The surface that the binder covered lay near the N-terminus of the target, a SnoaL-like domain-containing protein from Enterobacteriaceae. There, short helices and their connecting loops presented a hydrophobic patch bordered by acidic side chains. The binder was an 80-residue minibinder. All structures and binding outcomes described here were computed, and none was measured.

Target sequence: MRIITSLLDPAENSAQRENMACLLTGLFKGEIDPAEVFTADYQQFTDGHELDYQGFVQHLNHVRAQIREIAFTVEEISCQNHLLADRHIVTVTYPEGHQAVLEVYMFAALREGKIWRIHEVTRALSGNASDRALAHATQ

Starting binder sequence: QFISYKFLMFFLKHVMKFAKREGVPIDEEKVAEITKKAKEVENSNLSEEEKDEEFEKLLQEALALQKKVYEALREKEAAQ

Predicted complex (target, then binder):
């Protein structure tokens, strides 16, 4: 039994949303090891940009270095078998205090209880025009 | 290792924070028990595979605790 399926399979939808938000928060804050969640051959496709596993780890490190605070709210989630879909809101607070709010639509393919592939698109709800690039930046 | 001490404790903290936020009780003795067992496993001479198995059992206990928290929340909502 793996982290993703353990958190989602037994839970009602409201608990699934809270658990997914917890997972995302832990990843971006460095509290969760990505190797526990993602396969070694993981790839993501965000707004036409590709990252492999190591690129994703660099992305997590970059976001952590650039922001003061990050918060996730999962608005909708559905999980069945080997497919997970969510719509979540990311609120980022920069060191100087301004905020960016992004909406993310995400489809994840699961393999052996880990995330194998993500396809996602993002939309800026508020903040500066450059804030959307944070969704896939690695440097 | 699929389940780590760090993840288990992070998840348990999440469940406790949720219960506090929603104003519902959580079984504090069970939280303390899971925490104690997790520390014992982490500090043990068990192999990585054996630790992973023990942490997985403890994660299932934490998930059962979360289920009870949600049951309490639904009872509170029904009483209002």
């Amino acid at each position: 039994m793996r982290i993703i399926t353990s958190l989602l399979d037994p839970a009602e939808n409201s608990a699934q949303r809270e658990n997914m938000a917890c997972l995302l928060t832990g990843l971006f804050k460095g509290e969760i090891d990505p190797a526990e969640v993602f396969t070694a051959d993981y790839q993501q496709f965000t707004d036409g940009h590709e990252l492999d596993y190591q690129g994703f780890v660099q992305h997590l490190n970059h976001v952590r270095a650039q922001i003061r605070e990050i918060a996730f709210t999962v608005e909708e989630i559905s999980c069945q078998n080997h497919l997970l879909a969510d719509r979540h809101i990311v609120t980022v607070t920069y060191p100087e205090g301004h905020q960016a709010v992004l909406e993310v639509y995400m489809f994840a393919a699961l393999r052996e209880g880990k995330i194998w592939r993500i396809h996602e698109v993002t939309r800026a709800l508020s903040g500066n025009a450059s804030d959307r690039a944070l969704a896939h930046a690695t440097q | 290792q699929f389940i780590s001490y760090k993840f288990l404790m992070f998840f348990l903290k999440h469940v406790m924070k949720f219960a506090k936020r929603e104003g519902v009780p959580i079984d504090e003795e069970k939280v303390a028990e899971i925490t104690k067992k997790a520390k014992e496993v982490e500090n043990s001479n068990l192999s990585e595979e054996e630790k992973d198995e023990e942490f997985e059992k403890l994660l299932q206990e934490a998930l059962a605790l979360q289920k009870k928290v949600y049951e309490a929340l639904r009872e509170k909502e029904a009483a209002q």

In the starting model, the binder's first helix laid F7, F10 and F11 across the patch, which included target I3, L7, C22, G26 and I32. From its third helix, Q66 hydrogen-bonded to target N19, while Y70 and R74 reached target E12 and S14. This design was the first baseline, meaning the best design so far, from which each variant was made and against which it was judged.

With the mutation F2K, in the binder's N-terminal loop, the complex was predicted to stay about as stable as before. The phenylalanine had rested against target R2 and K114, whereas the lysine lay against target E36. An acidic neighbor suits lysine, but the exchange apparently gained about as much as it gave up, and it was not kept.

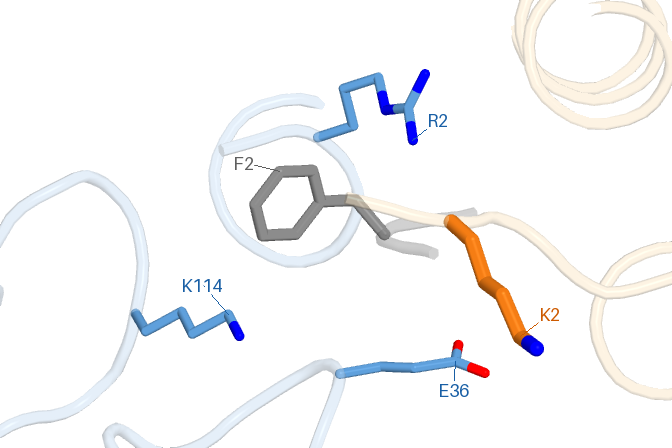
F2K is shown with target R2, E36 and K114, the old side chain in gray, the new one in orange and the target residues in blue. Here and below, any dashes link polar atoms that lie close in one sampled model; the description keeps to bonds found in a majority of the models.

The binder was next modified through F2L and Y70R, and its predicted affinity rose. In the loop, leucine kept the contact with target R2 but not K114. On the third helix, tyrosine had only leaned on target E12, S14 and A15, while arginine formed a salt bridge to E12 and a hydrogen bond to S14. That charge pairing seemed the likelier source of the gain, though the mutations were not separated. Both entered the baseline.

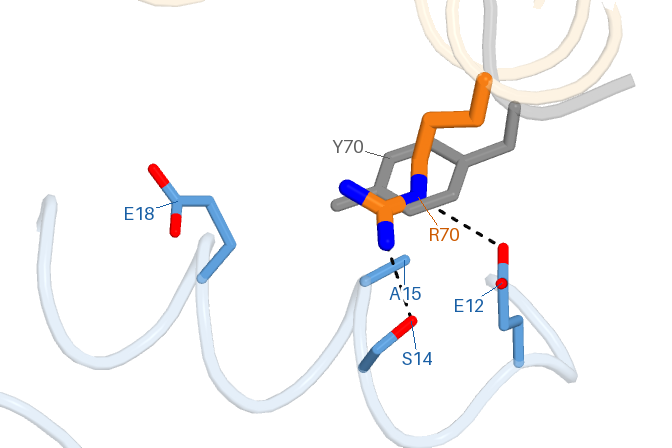
Y70R is shown with target E12, S14, A15 and E18.

L59F and Q66N, both in the third helix, were expected to lower affinity. Position 59 still touched target S6, and the shorter amide at 66 still hydrogen-bonded to target N19. Elsewhere, however, binder R70 lost its salt bridge to target E12, and binder F7 slipped off target L7. A bulkier ring and a shorter reach may have changed how the helices sat. The baseline stood.

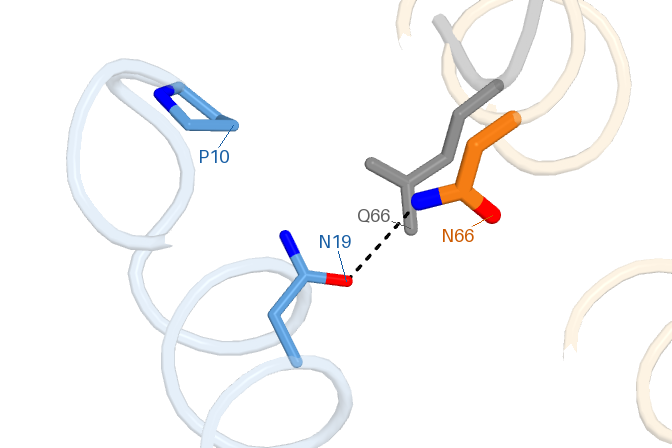
Q66N is shown with target P10 and N19.

L2M, L63Y and R70H were evaluated together, and the computed effect was strongly unfavorable. No reliable bound arrangement emerged, so the new contacts could not be read. The leucines at 2 and 63 had touched target R2 and S6, respectively. Histidine, short and mostly neutral, would probably not replace arginine's salt bridge to target E12, and tyrosine might crowd target S6. None of the mutations was kept.

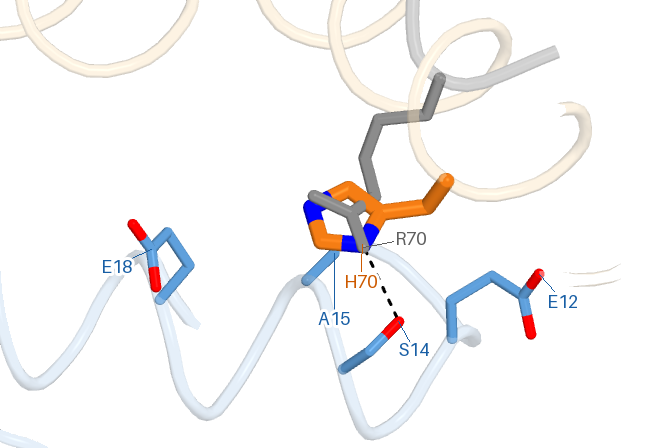
R70H is shown with target E12, S14, A15 and E18.

Owing to F10R, in the first helix, the modelled complex strengthened. The phenylalanine had covered target C22, G26, E31 and I32. Arginine instead ran along target T25 and K29 and formed a salt bridge with E31, which apparently outweighed the nearby positive charge of K29. The binder's loop also rearranged: L2 gained a backbone hydrogen bond with target D33, and S4 lost its bond to target E36. This variant became the baseline.

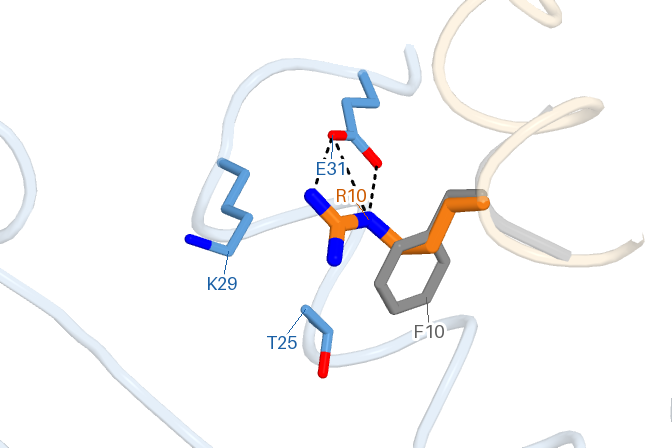
F10R is shown with target T25, K29 and E31, with the old binder laid onto the new pose.

Q60M and A72K then altered the third helix, and predicted affinity rose. Glutamine had hydrogen-bonded to target S6, while methionine settled against target M1, a fitting nonpolar partner. Position 72 made no lasting contact either way, although a lysine could help through general attraction to an acidic surface. Their shares of the gain were unresolved, and both were carried forward.

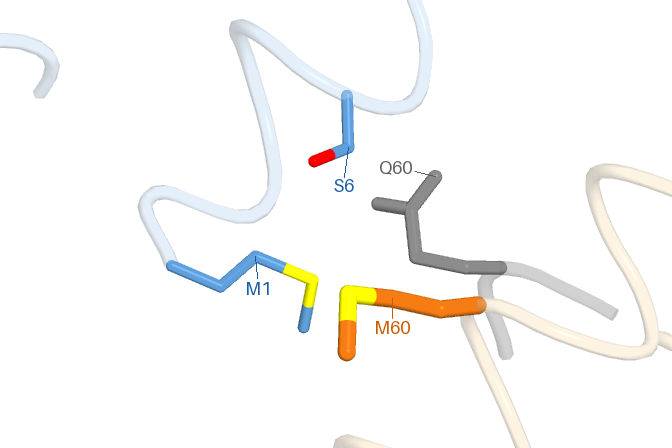
Q60M is shown with target M1 and S6.

F7H, in the first helix, was expected to lower affinity sharply. The phenylalanine had occupied the middle of the patch, among target I3, C22, L23, G26, E31 and I32. With histidine there, the binder could not be placed with confidence. Burying a polar ring in such greasy surroundings was presumably costly, and F7 stayed.

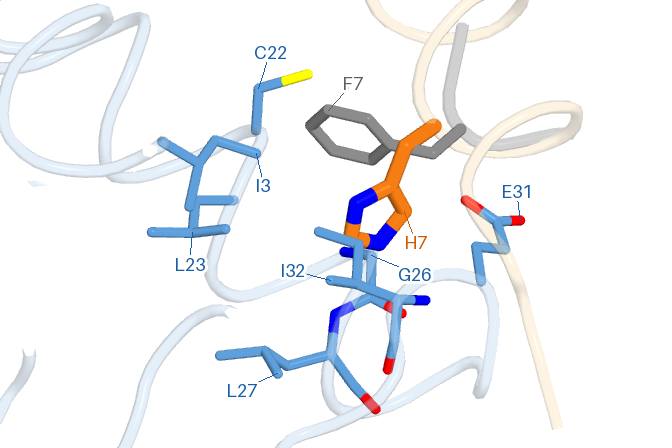
F7H is shown with target I3, C22, L23, G26, L27, E31 and I32, with the variant laid onto the earlier design's pose.

F7W was assessed at the same position, and the prediction was unfavorable. Tryptophan remained on the patch, reaching target L7 and hydrogen-bonding to the backbone of target C22, but it gave up target L23 and G26. Binder R10 also came away from target C22 and T25. The larger ring seemed to fit less neatly, so the baseline was unchanged.

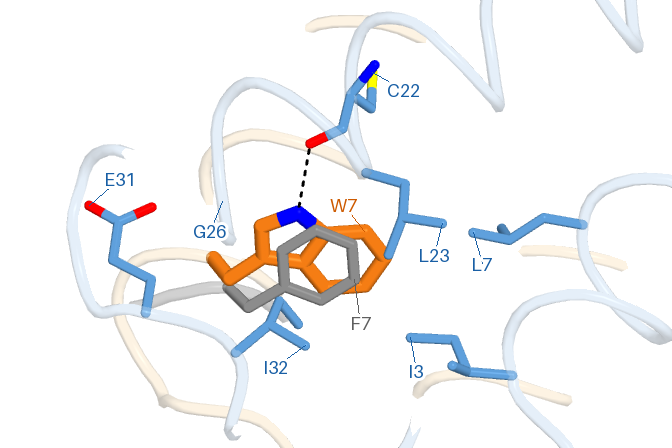
F7W is shown with target I3, L7, C22, L23, G26, E31 and I32.

Owing to S4Q, F7W and Q66W together, the predicted complex weakened greatly, leaving no dependable binding geometry. In the baseline, the loop's S4 had hydrogen-bonded to the backbone of target E31, and Q66 to target N19. Since F7W alone had cost less, the added bulk at 4 or 66 probably compounded the damage. The variant was dropped.

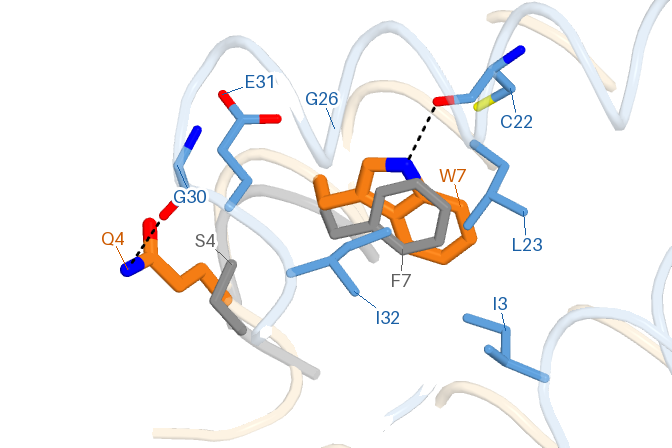
F7W and S4Q are shown with target I3, C22, L23, G26, G30, E31 and I32.

The first helix was modified through K6M and F11E, and computed affinity fell steeply, with no convincing placement of the binder. K6 had lain against target E31, and F11 against target L7, N19 and C22. The pair removed a positive charge beside a glutamate and put a negative one on the hydrophobic patch. Either could have hurt, and neither was retained.

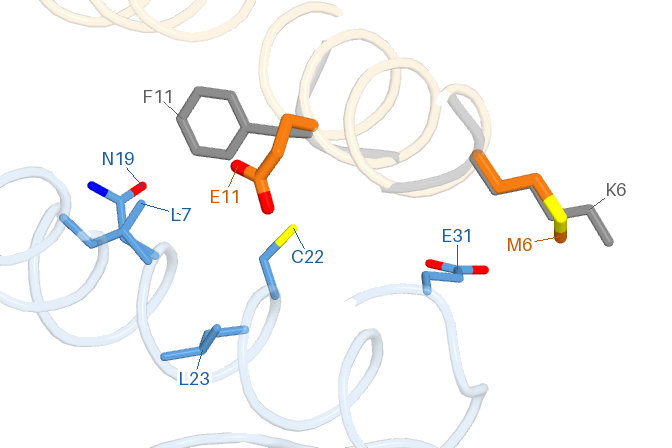
F11E and K6M are shown with target L7, N19, C22, L23 and E31, with the variant laid onto the earlier design's pose.

F7L and L63K, in the first and third helices, were expected to reduce affinity severely. The bound arrangement was too uncertain to interpret. Leucine is hydrophobic but may not have filled the space left by the flat ring, while lysine put a charge where L63 had met target S6. The two effects could not be told apart, and the baseline held.

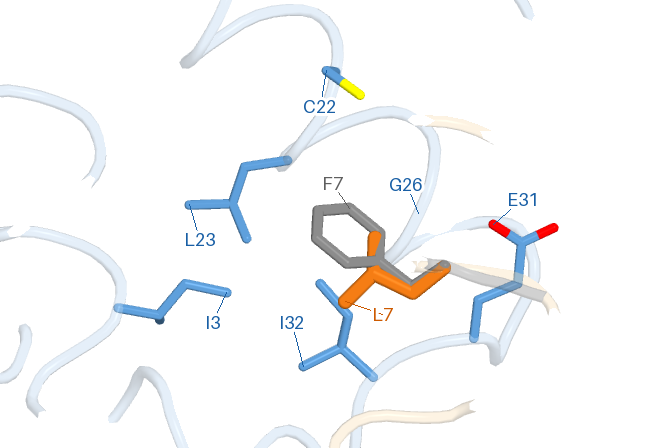
F7L is shown with target I3, C22, L23, G26, E31 and I32, with the variant laid onto the earlier design's pose.

L2K, E54Q and L73D were evaluated as a set, and the predicted effect was favorable. In the loop, lysine preserved the backbone hydrogen bond with target D33 and the contact with target E36, bringing a complementary charge near both. Positions 54 and 73, on the third helix, had no persistent target contact before or after, though binder L63 now reached target L7. The contacts did not clearly explain the gain, but all three mutations joined the baseline.

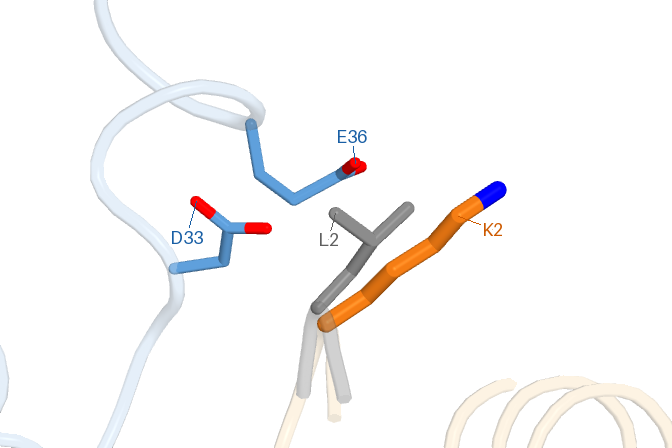
L2K is shown with target D33 and E36.

With S4Y in the loop and F11H in the first helix, the modelled complex became much weaker. Tyrosine only grazed target E31, losing serine's hydrogen bonds, and histidine left target L7 and scarcely reached N19 and C22. The binder shifted, and its K2 lost the backbone bond to target D33. Bulk at 4, polarity at 11 or both plausibly unseated it, and the variant was discarded.

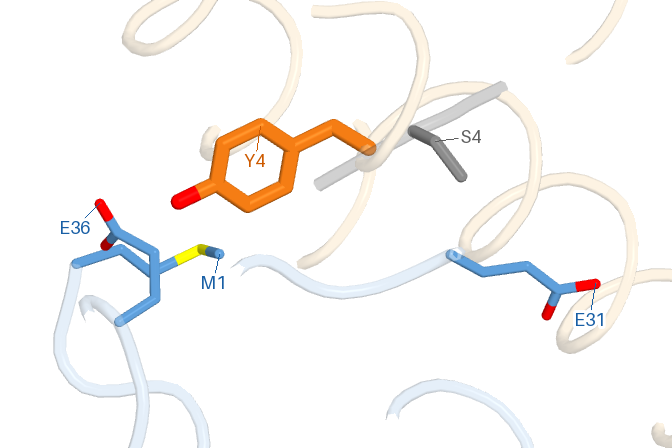
S4Y is shown with target M1, E31 and E36.

The binder was changed through K2F and R70N, and its predicted affinity dropped sharply. Phenylalanine lay against target M1, I3 and E36 but lacked the backbone bond to D33. R70 had by now been bridging to both target E12 and E18 while hydrogen-bonding to S14, whereas the short, neutral asparagine merely brushed A15. New hydrogen bonds from binder H14 to target E18 evidently did not compensate, and the baseline remained.

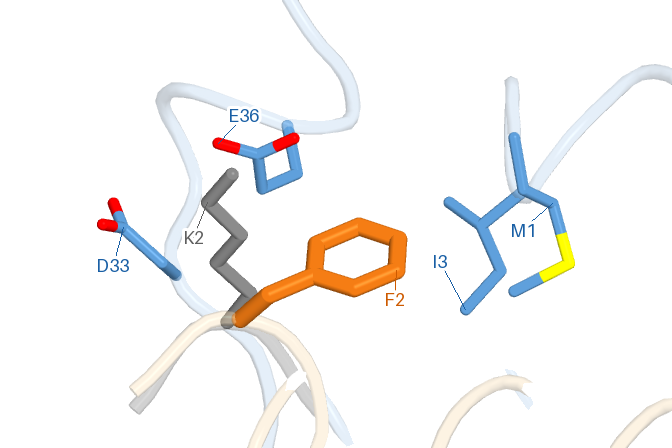
K2F is shown with target M1, I3, D33 and E36.

K2F paired with R70Q was expected to lower affinity greatly. The phenylalanine behaved as before. Glutamine, longer than asparagine, kept the hydrogen bond to target S14 and the contact with A15, but made no salt bridges. This suggested that charge mattered at 70, although K2F could have contributed to both losses. Neither mutation was adopted.

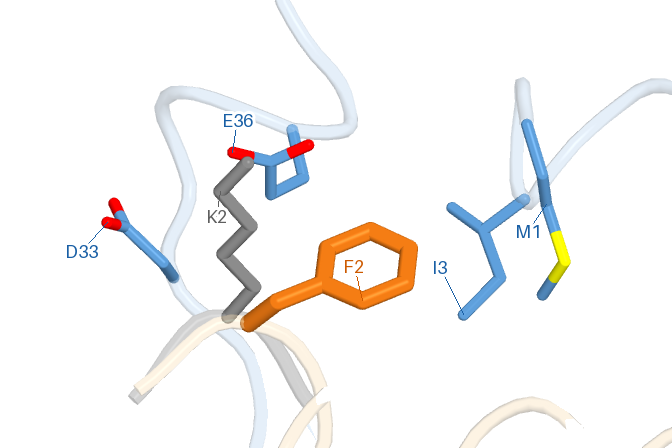
K2F is shown beside target M1, I3, D33 and E36.

R10H and R70Y were assessed together, and the computed verdict was unfavorable. Histidine touched only target T25, giving up the salt bridge to E31. Tyrosine rested on target E12, S14 and A15, as at the start, without arginine's ionic bonds. Losing charge pairs from both helices was the probable cause, and the arginines stayed.

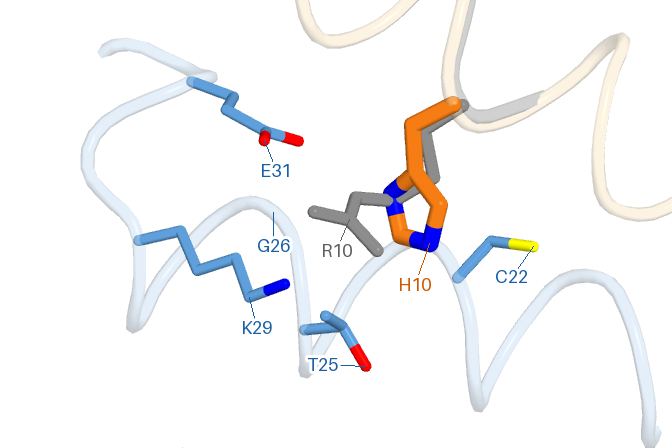
R10H is shown with target C22, T25, G26, K29 and E31.

The best design overall was the baseline reached with L2K, E54Q and L73D. Relative to the start it carried F2K, F10R, E54Q, Q60M, Y70R, A72K and L73D, and it was predicted to bind far better, with a confidently modelled interface.

Final binder sequence: QKISYKFLMRFLKHVMKFAKREGVPIDEEKVAEITKKAKEVENSNLSEEEKDEQFEKLLMEALALQKKVREKDREKEAAQ

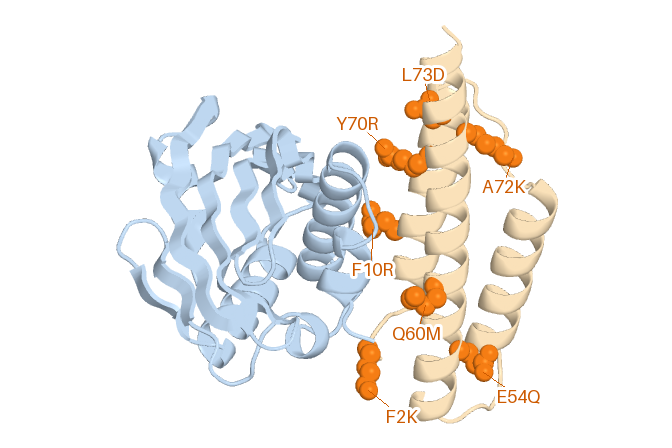
The whole final complex is shown with the target in pale blue, the binder in pale orange and the side chains that differ from the start as orange spheres.

Taken together, the predictions favored a hydrophobic center with positive charges around it. The clearest requirement was phenylalanine at binder position 7, where tryptophan fared worse and histidine far worse. Arginine at 10, paired with target E31, was the one gain traced to a single mutation. Evidence from combined mutations supported arginine at 70 facing target E12 and E18, phenylalanine at 11 on the patch, glutamine at 66 reaching target N19, and nonpolar side chains at 60 and 63 against the target's N-terminal segment. In the binder's loop, the favored arrangement had a small serine at 4 and lysine at 2, bonded through the backbone to target E31 and D33. The changes to avoid, by these predictions, were polar or charged groups at 7 and 11, extra bulk at 4, 63 or 66, and neutral replacements for the arginines facing the target's acidic rim.